The target is a plasmid stabilization system protein from Terriglobia. The site is a largely helical face with a strand along one edge, and the binder is a nanobody, numbered sequentially along its chain. All structures and binding effects here are computed predictions, and nothing has been measured.

Target: MKIEFLPRAEGDIIRQFRYYLVEQEAPMTAMRFREAVIESVKHLQPHPPIGSLFPGSIPGLRSWPVKGFEMIRIYYFEAPGCLRVVRVLHGKREVRRILKWEE

Starting nanobody: QVQLQESGGGLVQAGGSLRLSCAASGSIDRPLDTGWYRQAPGKQRELLASILNPDYTYYADSVKDRFTISRDNAKNTVYLQINSLKPEDTAVYYCNSFGKTKGWTLGDYWGQGTQVTVSS

This is the structural model for those sequences.
């Protein structure tokens, strides 16, 4: 099963990395966050349905917390032969943006 | 996939300079966020400098006035100029690139490293 990151998911990860690195001046946290996202997505890869269904406009969308950064969740769905990461967002506030102004 | 190859390391006297190169090859269709790290024996890997798209550069305080990161997109190469070298700069220097390459594949790519040894 392939892992694919949609452009907005890539942007989410990069933006959060820069937040830790630049605004928080926490390079170790920034490095750990990127690793944690990749580890968490690899954890989903063999068993995509373990994430909680997220009801909304995207059919089959699920979420899973980033290990060690549990306020940040990976939003994804399963397509034939791949797991597609749609967004990587902080909890309640970012999810409302997805439902209202995002694809 | 993307392969990263570091070069430009070696033995240098304290106060000297080296220019490290990180050449990227493979399935590259756009510049990636790239950083230089180092790791001395028995120590944690530390981030020294990053060049982040589109135009942001980061430097660790320990190297801020001595190191300069730059990029040549035509050659898919990121450089680290390391000046005024001290014995405590002795380490293996690694480059890392992160981001989406061909299609929707996201990658975290590391080179094999280049040794920098600074003698007093």

At the outset, the nanobody's CDR3 covers the target's Phe5, Glu10, Ile13, Ile14 and Arg34, while CDR2 meets its Arg18, Leu21 and Val22. Framework residues Tyr37 and Leu47 add packing. Every substitution below is in the nanobody, and each mutant is compared with the parent, meaning the best design so far.

The first mutant combines Tyr56→Asn, Phe98→Tyr and Trp104→Tyr, and is predicted to be strongly destabilizing for binding. In the parent, these positions touch the target's Val22, its Ile13/Ile14/Arg34 patch and its edge strand, respectively. The mutant has no reliable docked structure, so the cause is open, though a hydroxyl at 98 could be awkward among isoleucines.

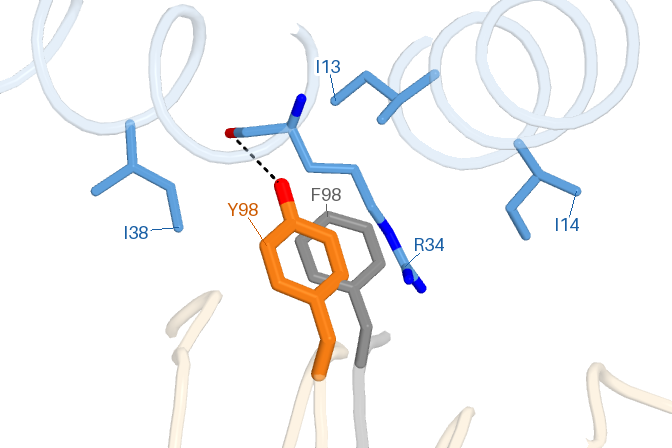
Phe98→Tyr near target Ile13, Ile14, Arg34 and Ile38, with the old side chain gray, the new one orange and target residues blue. Dashes in these pictures mark polar contacts in a single prediction; the discussion ignores those that don't recur across predictions.

With Asp33→Tyr and Leu52→Thr, predicted binding goes down. Both original residues engage target Arg18, Asp33 through a salt bridge and Leu52 through packing. Removing the charge and shrinking its hydrophobic partner might undermine that grip, but the new arrangement is too uncertain to tell.

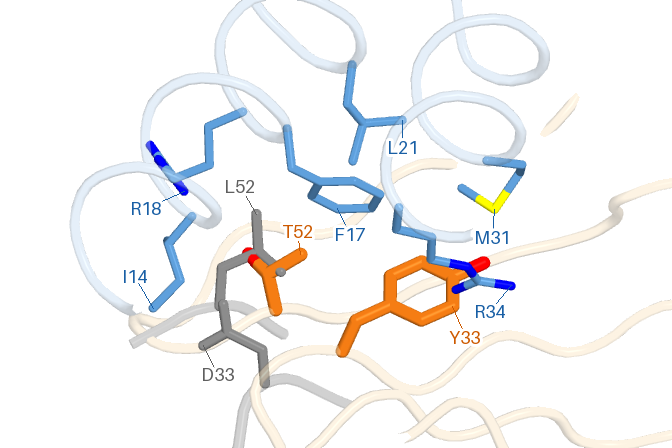
Asp33→Tyr and Leu52→Thr, with target Phe17, Arg18 and Leu21.

For Leu52→Val with Tyr58→Asn, modelled binding deteriorates relative to the parent. CDR2 gives up nonpolar surface that lay against target Arg18 and Leu21. That is a plausible cost, although again no dependable pose emerges.

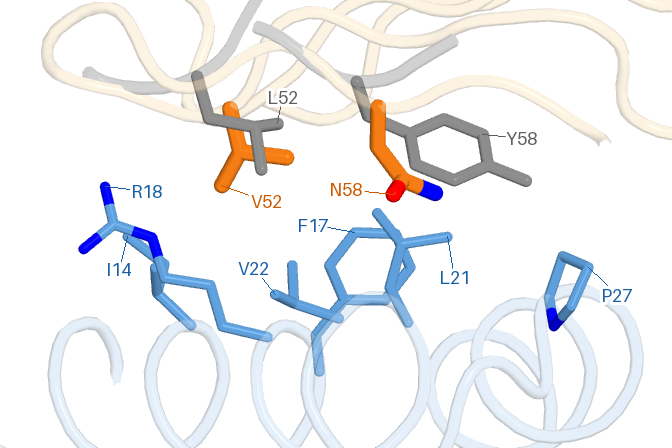
Leu52→Val and Tyr58→Asn, with target Arg18, Leu21 and Val22.

Leu52→Ile, Pro54→Asp and Trp104→Gly together are predicted to be beneficial, and this becomes the parent. Position 52 shifts from target Arg18 to Phe17. Pro54 only grazed Arg18, and Asp54 has no lasting contact. Gly104 abandons the tryptophan's packing on target Glu4 and Leu6 and its backbone hydrogen bond with Phe5.

Two other backbone hydrogen bonds go, but CDR1 gains packing: Leu32 on target Glu10 and Ile14, and Asp33 on Phe17. Perhaps the nanobody settles better onto the helix, though no single substitution can be credited.

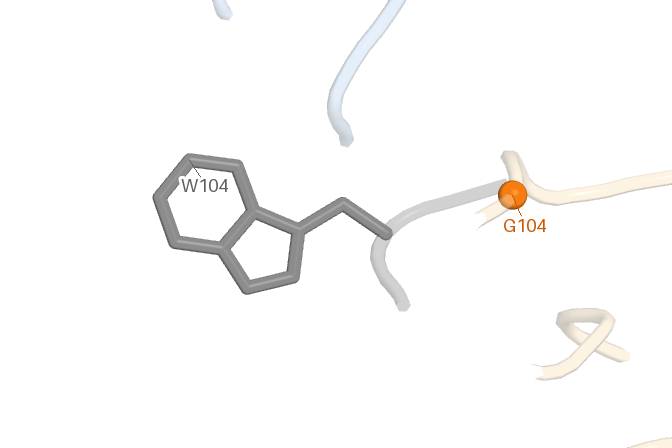
Trp104→Gly, with the old binder laid onto the new pose and no target residue close enough to draw.

Tyr56→Ser with Gly107→Asp comes out as stabilizing in the model, and both are kept. Ser56 just brushes target Arg18, where tyrosine packed on Arg18 and Val22. Position 107, previously without a stable partner, now forms a salt bridge with target Lys42. Nanobody Asp108 also stops crowding the like-charged target Glu35, so better charge pairing may outweigh the lost packing.

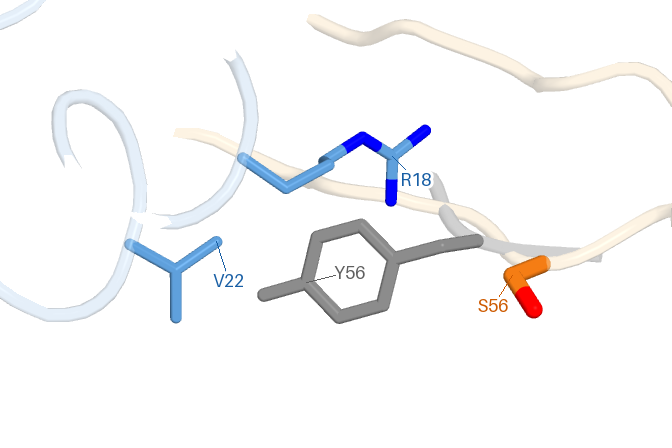
Tyr56→Ser beside target Arg18 and Val22.

With Tyr58→Phe and Phe98→Leu, predicted binding drops sharply. Phe58 retains target Leu21 and adds Pro27. Phe98, however, covered target Ile13, Ile14, Arg34 and Ile38, and leucine reaches only Arg34. Uncovering three isoleucines is the likelier problem, suggesting that hydrophobicity without the ring's shape is insufficient.

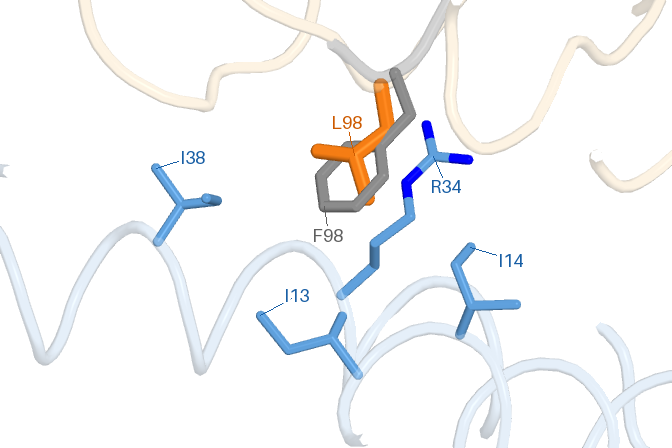
Phe98→Leu among target Ile13, Ile14, Arg34 and Ile38.

For Lys100→Ile with Asp108→Ser, computed binding improves over the parent, and both carry forward. Lys100 had a salt bridge with target Glu10 and a hydrogen bond to the Phe5 backbone, while isoleucine packs against both residues. Position 108 trades a salt bridge with target Arg34 for a hydrogen bond to Glu35.

Meanwhile, nanobody Arg30 takes over pairing with Glu10 and Leu106 gains target Val37, although Thr105 loses its hold on target Ile3. With the acid still paired, a hydrophobic residue at 100 may be affordable.

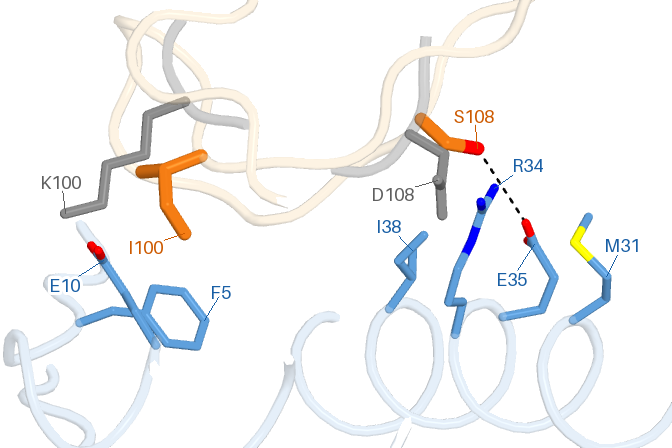
Lys100→Ile and Asp108→Ser, with target Phe5, Glu10, Arg34 and Glu35.

Tyr58→Phe with Asp107→Ser is predicted to be detrimental. Either ring at 58 rests on target Leu21, but Ser107 loses the salt bridge to target Lys42 and only skims Ile38. The missing charge is the natural suspect, though Phe58 has now appeared in two weaker mutants and cannot be cleared.

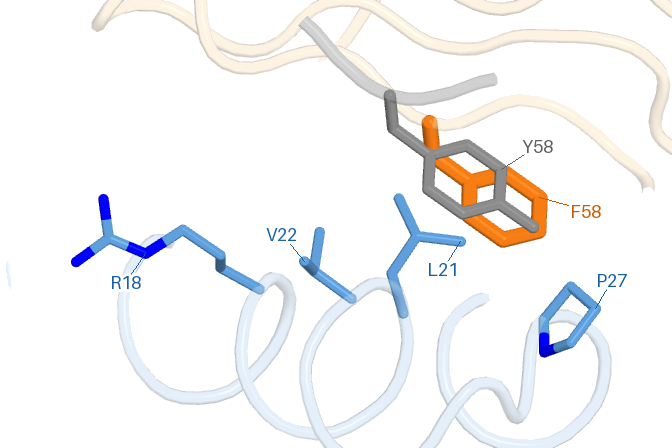
Tyr58→Phe, with target Leu21, Val22 and Pro27.

Ile100→Met plus Ser108→Asn is destabilizing for modelled binding. Methionine keeps target Phe5 but loses Glu10. Asn108 preserves the hydrogen bond to target Glu35 and adds packing on Ile38, and nanobody Asp54 gains a salt bridge with target Arg18. These contacts do not readily explain the decline.

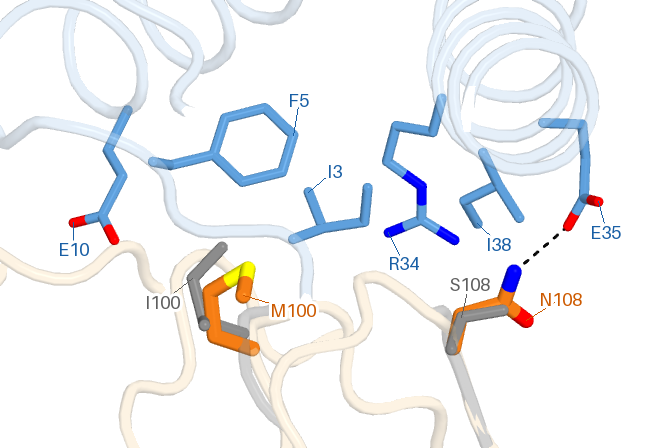
Ser108→Asn and Ile100→Met, with target Phe5, Glu10, Glu35 and Ile38.

With Phe98→Ser and Ser108→His, expected binding goes down. Serine retains only target Arg34, leaving Ile13 and Ile38, while histidine keeps the Glu35 hydrogen bond and leans on Arg34. Framework packing on target Met31 and Leu21 also disappears, and Ile52 changes partners. Removing the ring may let the whole interface shift.

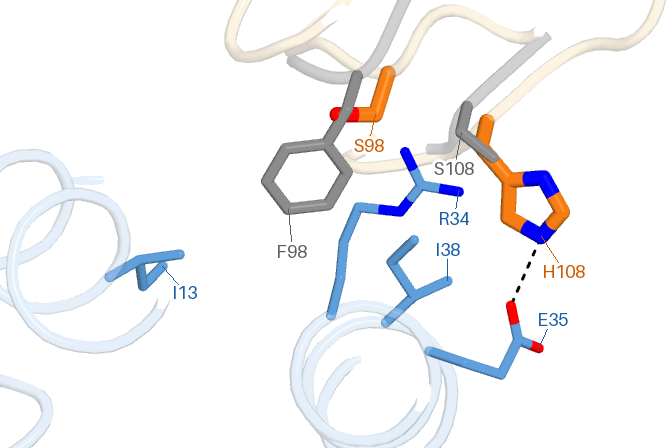
Ser108→His and Phe98→Ser, with target Ile13, Arg34, Glu35 and Ile38.

For Ser56→Phe with Ile100→Val, predicted binding holds steady, and the parent stays. Phe56 restores packing on target Arg18 and Val22, which serine hardly reached, and Ile52 picks up Phe17. The shorter Val100 keeps target Phe5 but loses Glu10. The effects may cancel, or each may matter little.

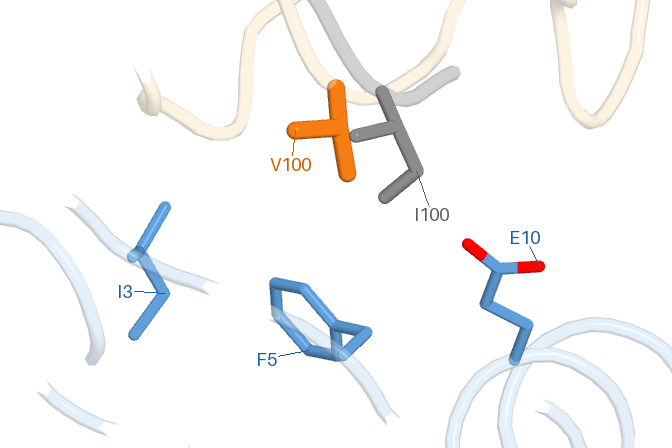
Ile100→Val beside target Ile3, Phe5 and Glu10.

Leu32→Phe, Phe98→Tyr and Asp107→Pro are predicted to be highly detrimental. They disturb the packing on target Glu10 and Ile14, the isoleucine patch and the Lys42 salt bridge all at once. Proline also restricts the loop backbone. As with the earlier Tyr98 mutant, no trustworthy complex is available to separate these effects.

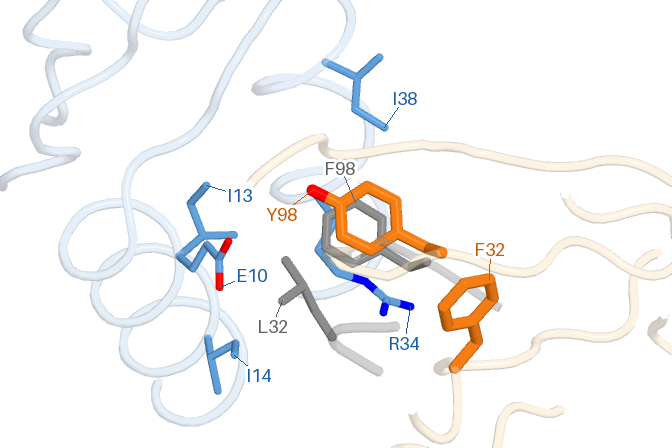
Phe98→Tyr and Leu32→Phe, with target Glu10, Ile13, Ile14 and Ile38.

Ile52→Tyr with Tyr58→Lys is strongly destabilizing in the prediction. Ile52 sat against target Ile14 and Arg18, where tyrosine may be too large. Lysine replaces the ring on target Leu21 and could bring positive charge near Arg18. Both ideas are tentative, since the mutant's placement is unresolved.

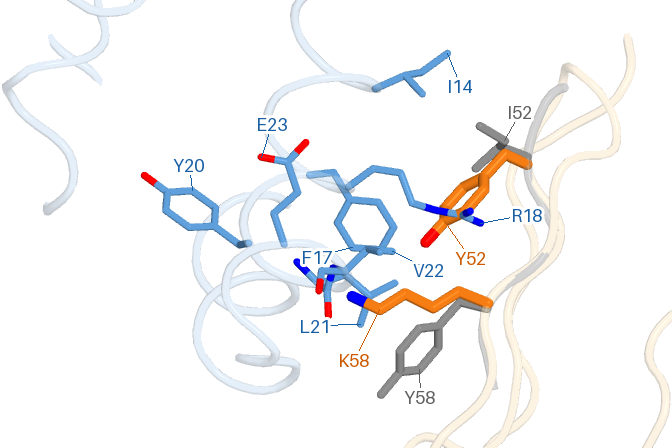
Ile52→Tyr and Tyr58→Lys laid onto the parent's pose, with target Ile14, Arg18 and Leu21.

With Leu32→Tyr and Asn96→Phe, computed binding falls. Tyr32 adds target Ile13 to the leucine's contacts with Glu10 and Ile14. Phe96 packs on target Arg34 but cannot hydrogen bond to it as asparagine did, and Ser108 loses its bond to target Glu35. New CDR2 contacts, including an Asp54 salt bridge to target Arg18, apparently do not compensate.

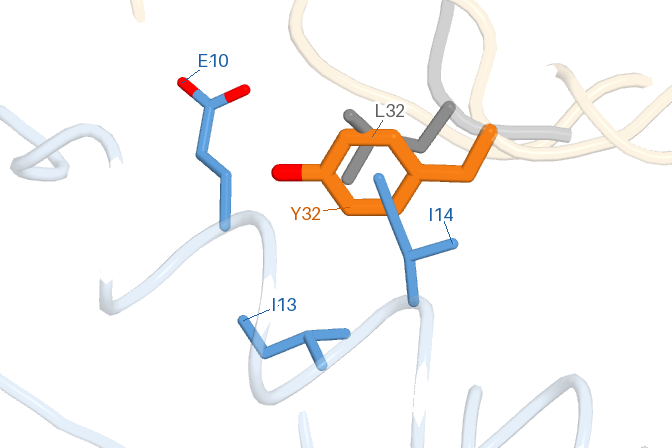
Leu32→Tyr against target Glu10, Ile13 and Ile14.

For Arg30→Leu, Tyr58→Gly and Ser108→Ile, predicted binding deteriorates badly. Leu30 forfeits the salt bridge with target Glu10, and Gly58 scarcely reaches target Leu21. Ile108 packs on target Glu35 and Ile38 without the hydrogen bond. Two acids lose polar partners and a leucine loses its cover, any of which could contribute.

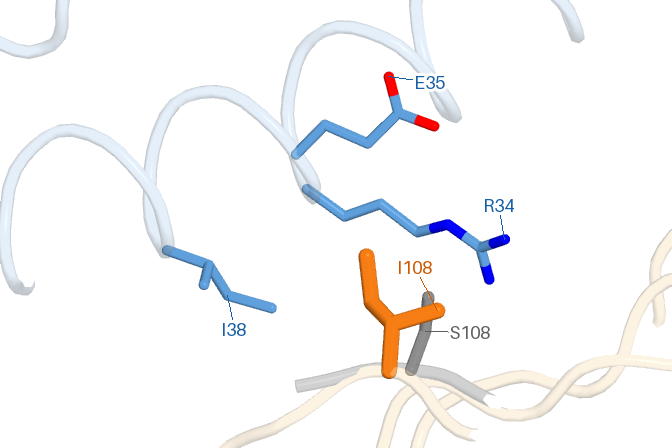
Ser108→Ile beside target Arg34, Glu35 and Ile38.

Gly103→Asp with Thr105→Asn is modelled as beneficial and becomes the parent. Position 103 stays peripheral, grazing target Ile3 instead of Lys2. Thr105 had only glancing contact with target Ile3, Phe5 and Gln45, whereas Asn105 packs on Ile3 and hydrogen bonds to Gln45. Its amide plausibly secures this edge, though Asp103 may contribute.

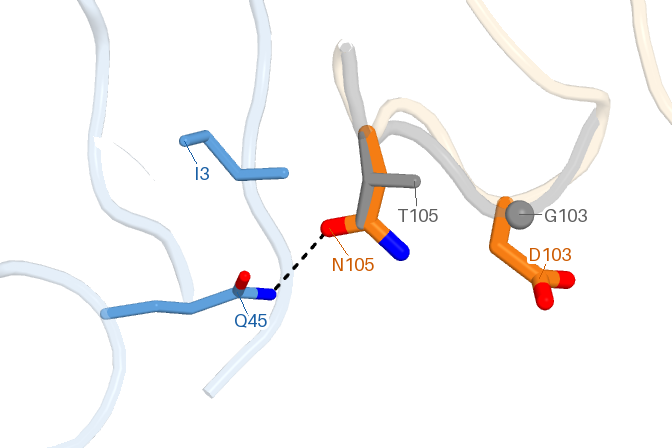
Thr105→Asn and Gly103→Asp, with target Ile3 and Gln45.

Ser50→Met, Ser56→Arg and Asn105→Ser are predicted to be severely destabilizing. In the parent, both serines hydrogen bond to target Arg18, Ser56 through backbone. Met50 packs on target Phe17 instead, and Arg56 puts a like charge beside Arg18. Ser105 loses target Gln45 and keeps little of Ile3. CDR1 also loses packing and Asp33's salt bridge, by now with target Arg34, so the disruption looks widespread.

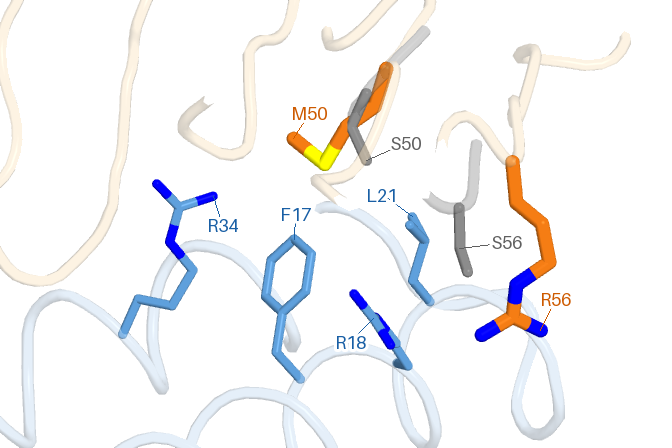
Ser50→Met and Ser56→Arg, with target Phe17, Arg18 and Leu21.

The best design is therefore the parent established by Gly103→Asp and Thr105→Asn. It also carries Leu52→Ile, Pro54→Asp, Tyr56→Ser, Lys100→Ile, Trp104→Gly, Gly107→Asp and Asp108→Ser. It is predicted to bind far better than the starting nanobody, with a confidently modelled interface.

Final nanobody: QVQLQESGGGLVQAGGSLRLSCAASGSIDRPLDTGWYRQAPGKQRELLASIINDDSTYYADSVKDRFTISRDNAKNTVYLQINSLKPEDTAVYYCNSFGITKDGNLDSYWGQGTQVTVSS

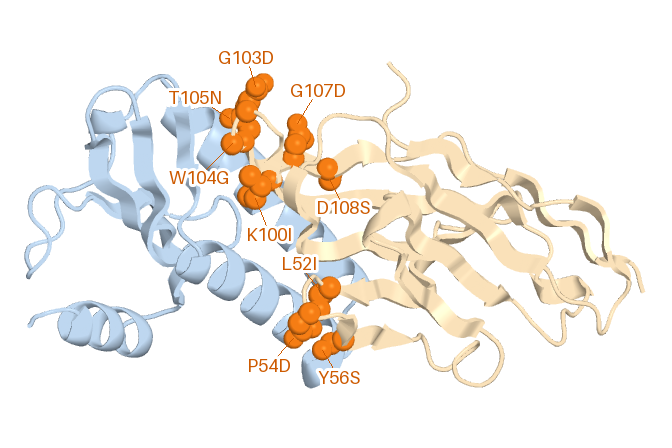
The final complex, with the target pale blue, the nanobody pale orange and side chains that differ from the start as orange spheres.

Since the substitutions all came in groups, the preferences at individual positions are inferences. For the hydrophobic surface, the predictions favor Phe98 over target Ile13 and Ile38, aliphatic Leu32 and Ile52 around Ile14, and Tyr58 with Leu47 on Leu21. Ile100 and Leu106 cover target Phe5, while framework Tyr37 and Trp110 cover Met31.

Around that core, they favor matched polar partners: a positive charge at 30 for target Glu10, an acid at 107 for Lys42, and Asp33 with Asn96 for Arg34. Small hydrogen-bonding residues suit the rest, with Ser50 at target Arg18, Ser108 at Glu35 and Asn105 at Gln45. Position 104 needs no aromatic, and 56 can accommodate serine or a ring.

The predictions argue against replacing Phe98 or Tyr58, enlarging 32, 52 or 108, putting positive charge beside target Arg18, and trading an established polar partner for hydrophobic bulk without another residue taking over its role.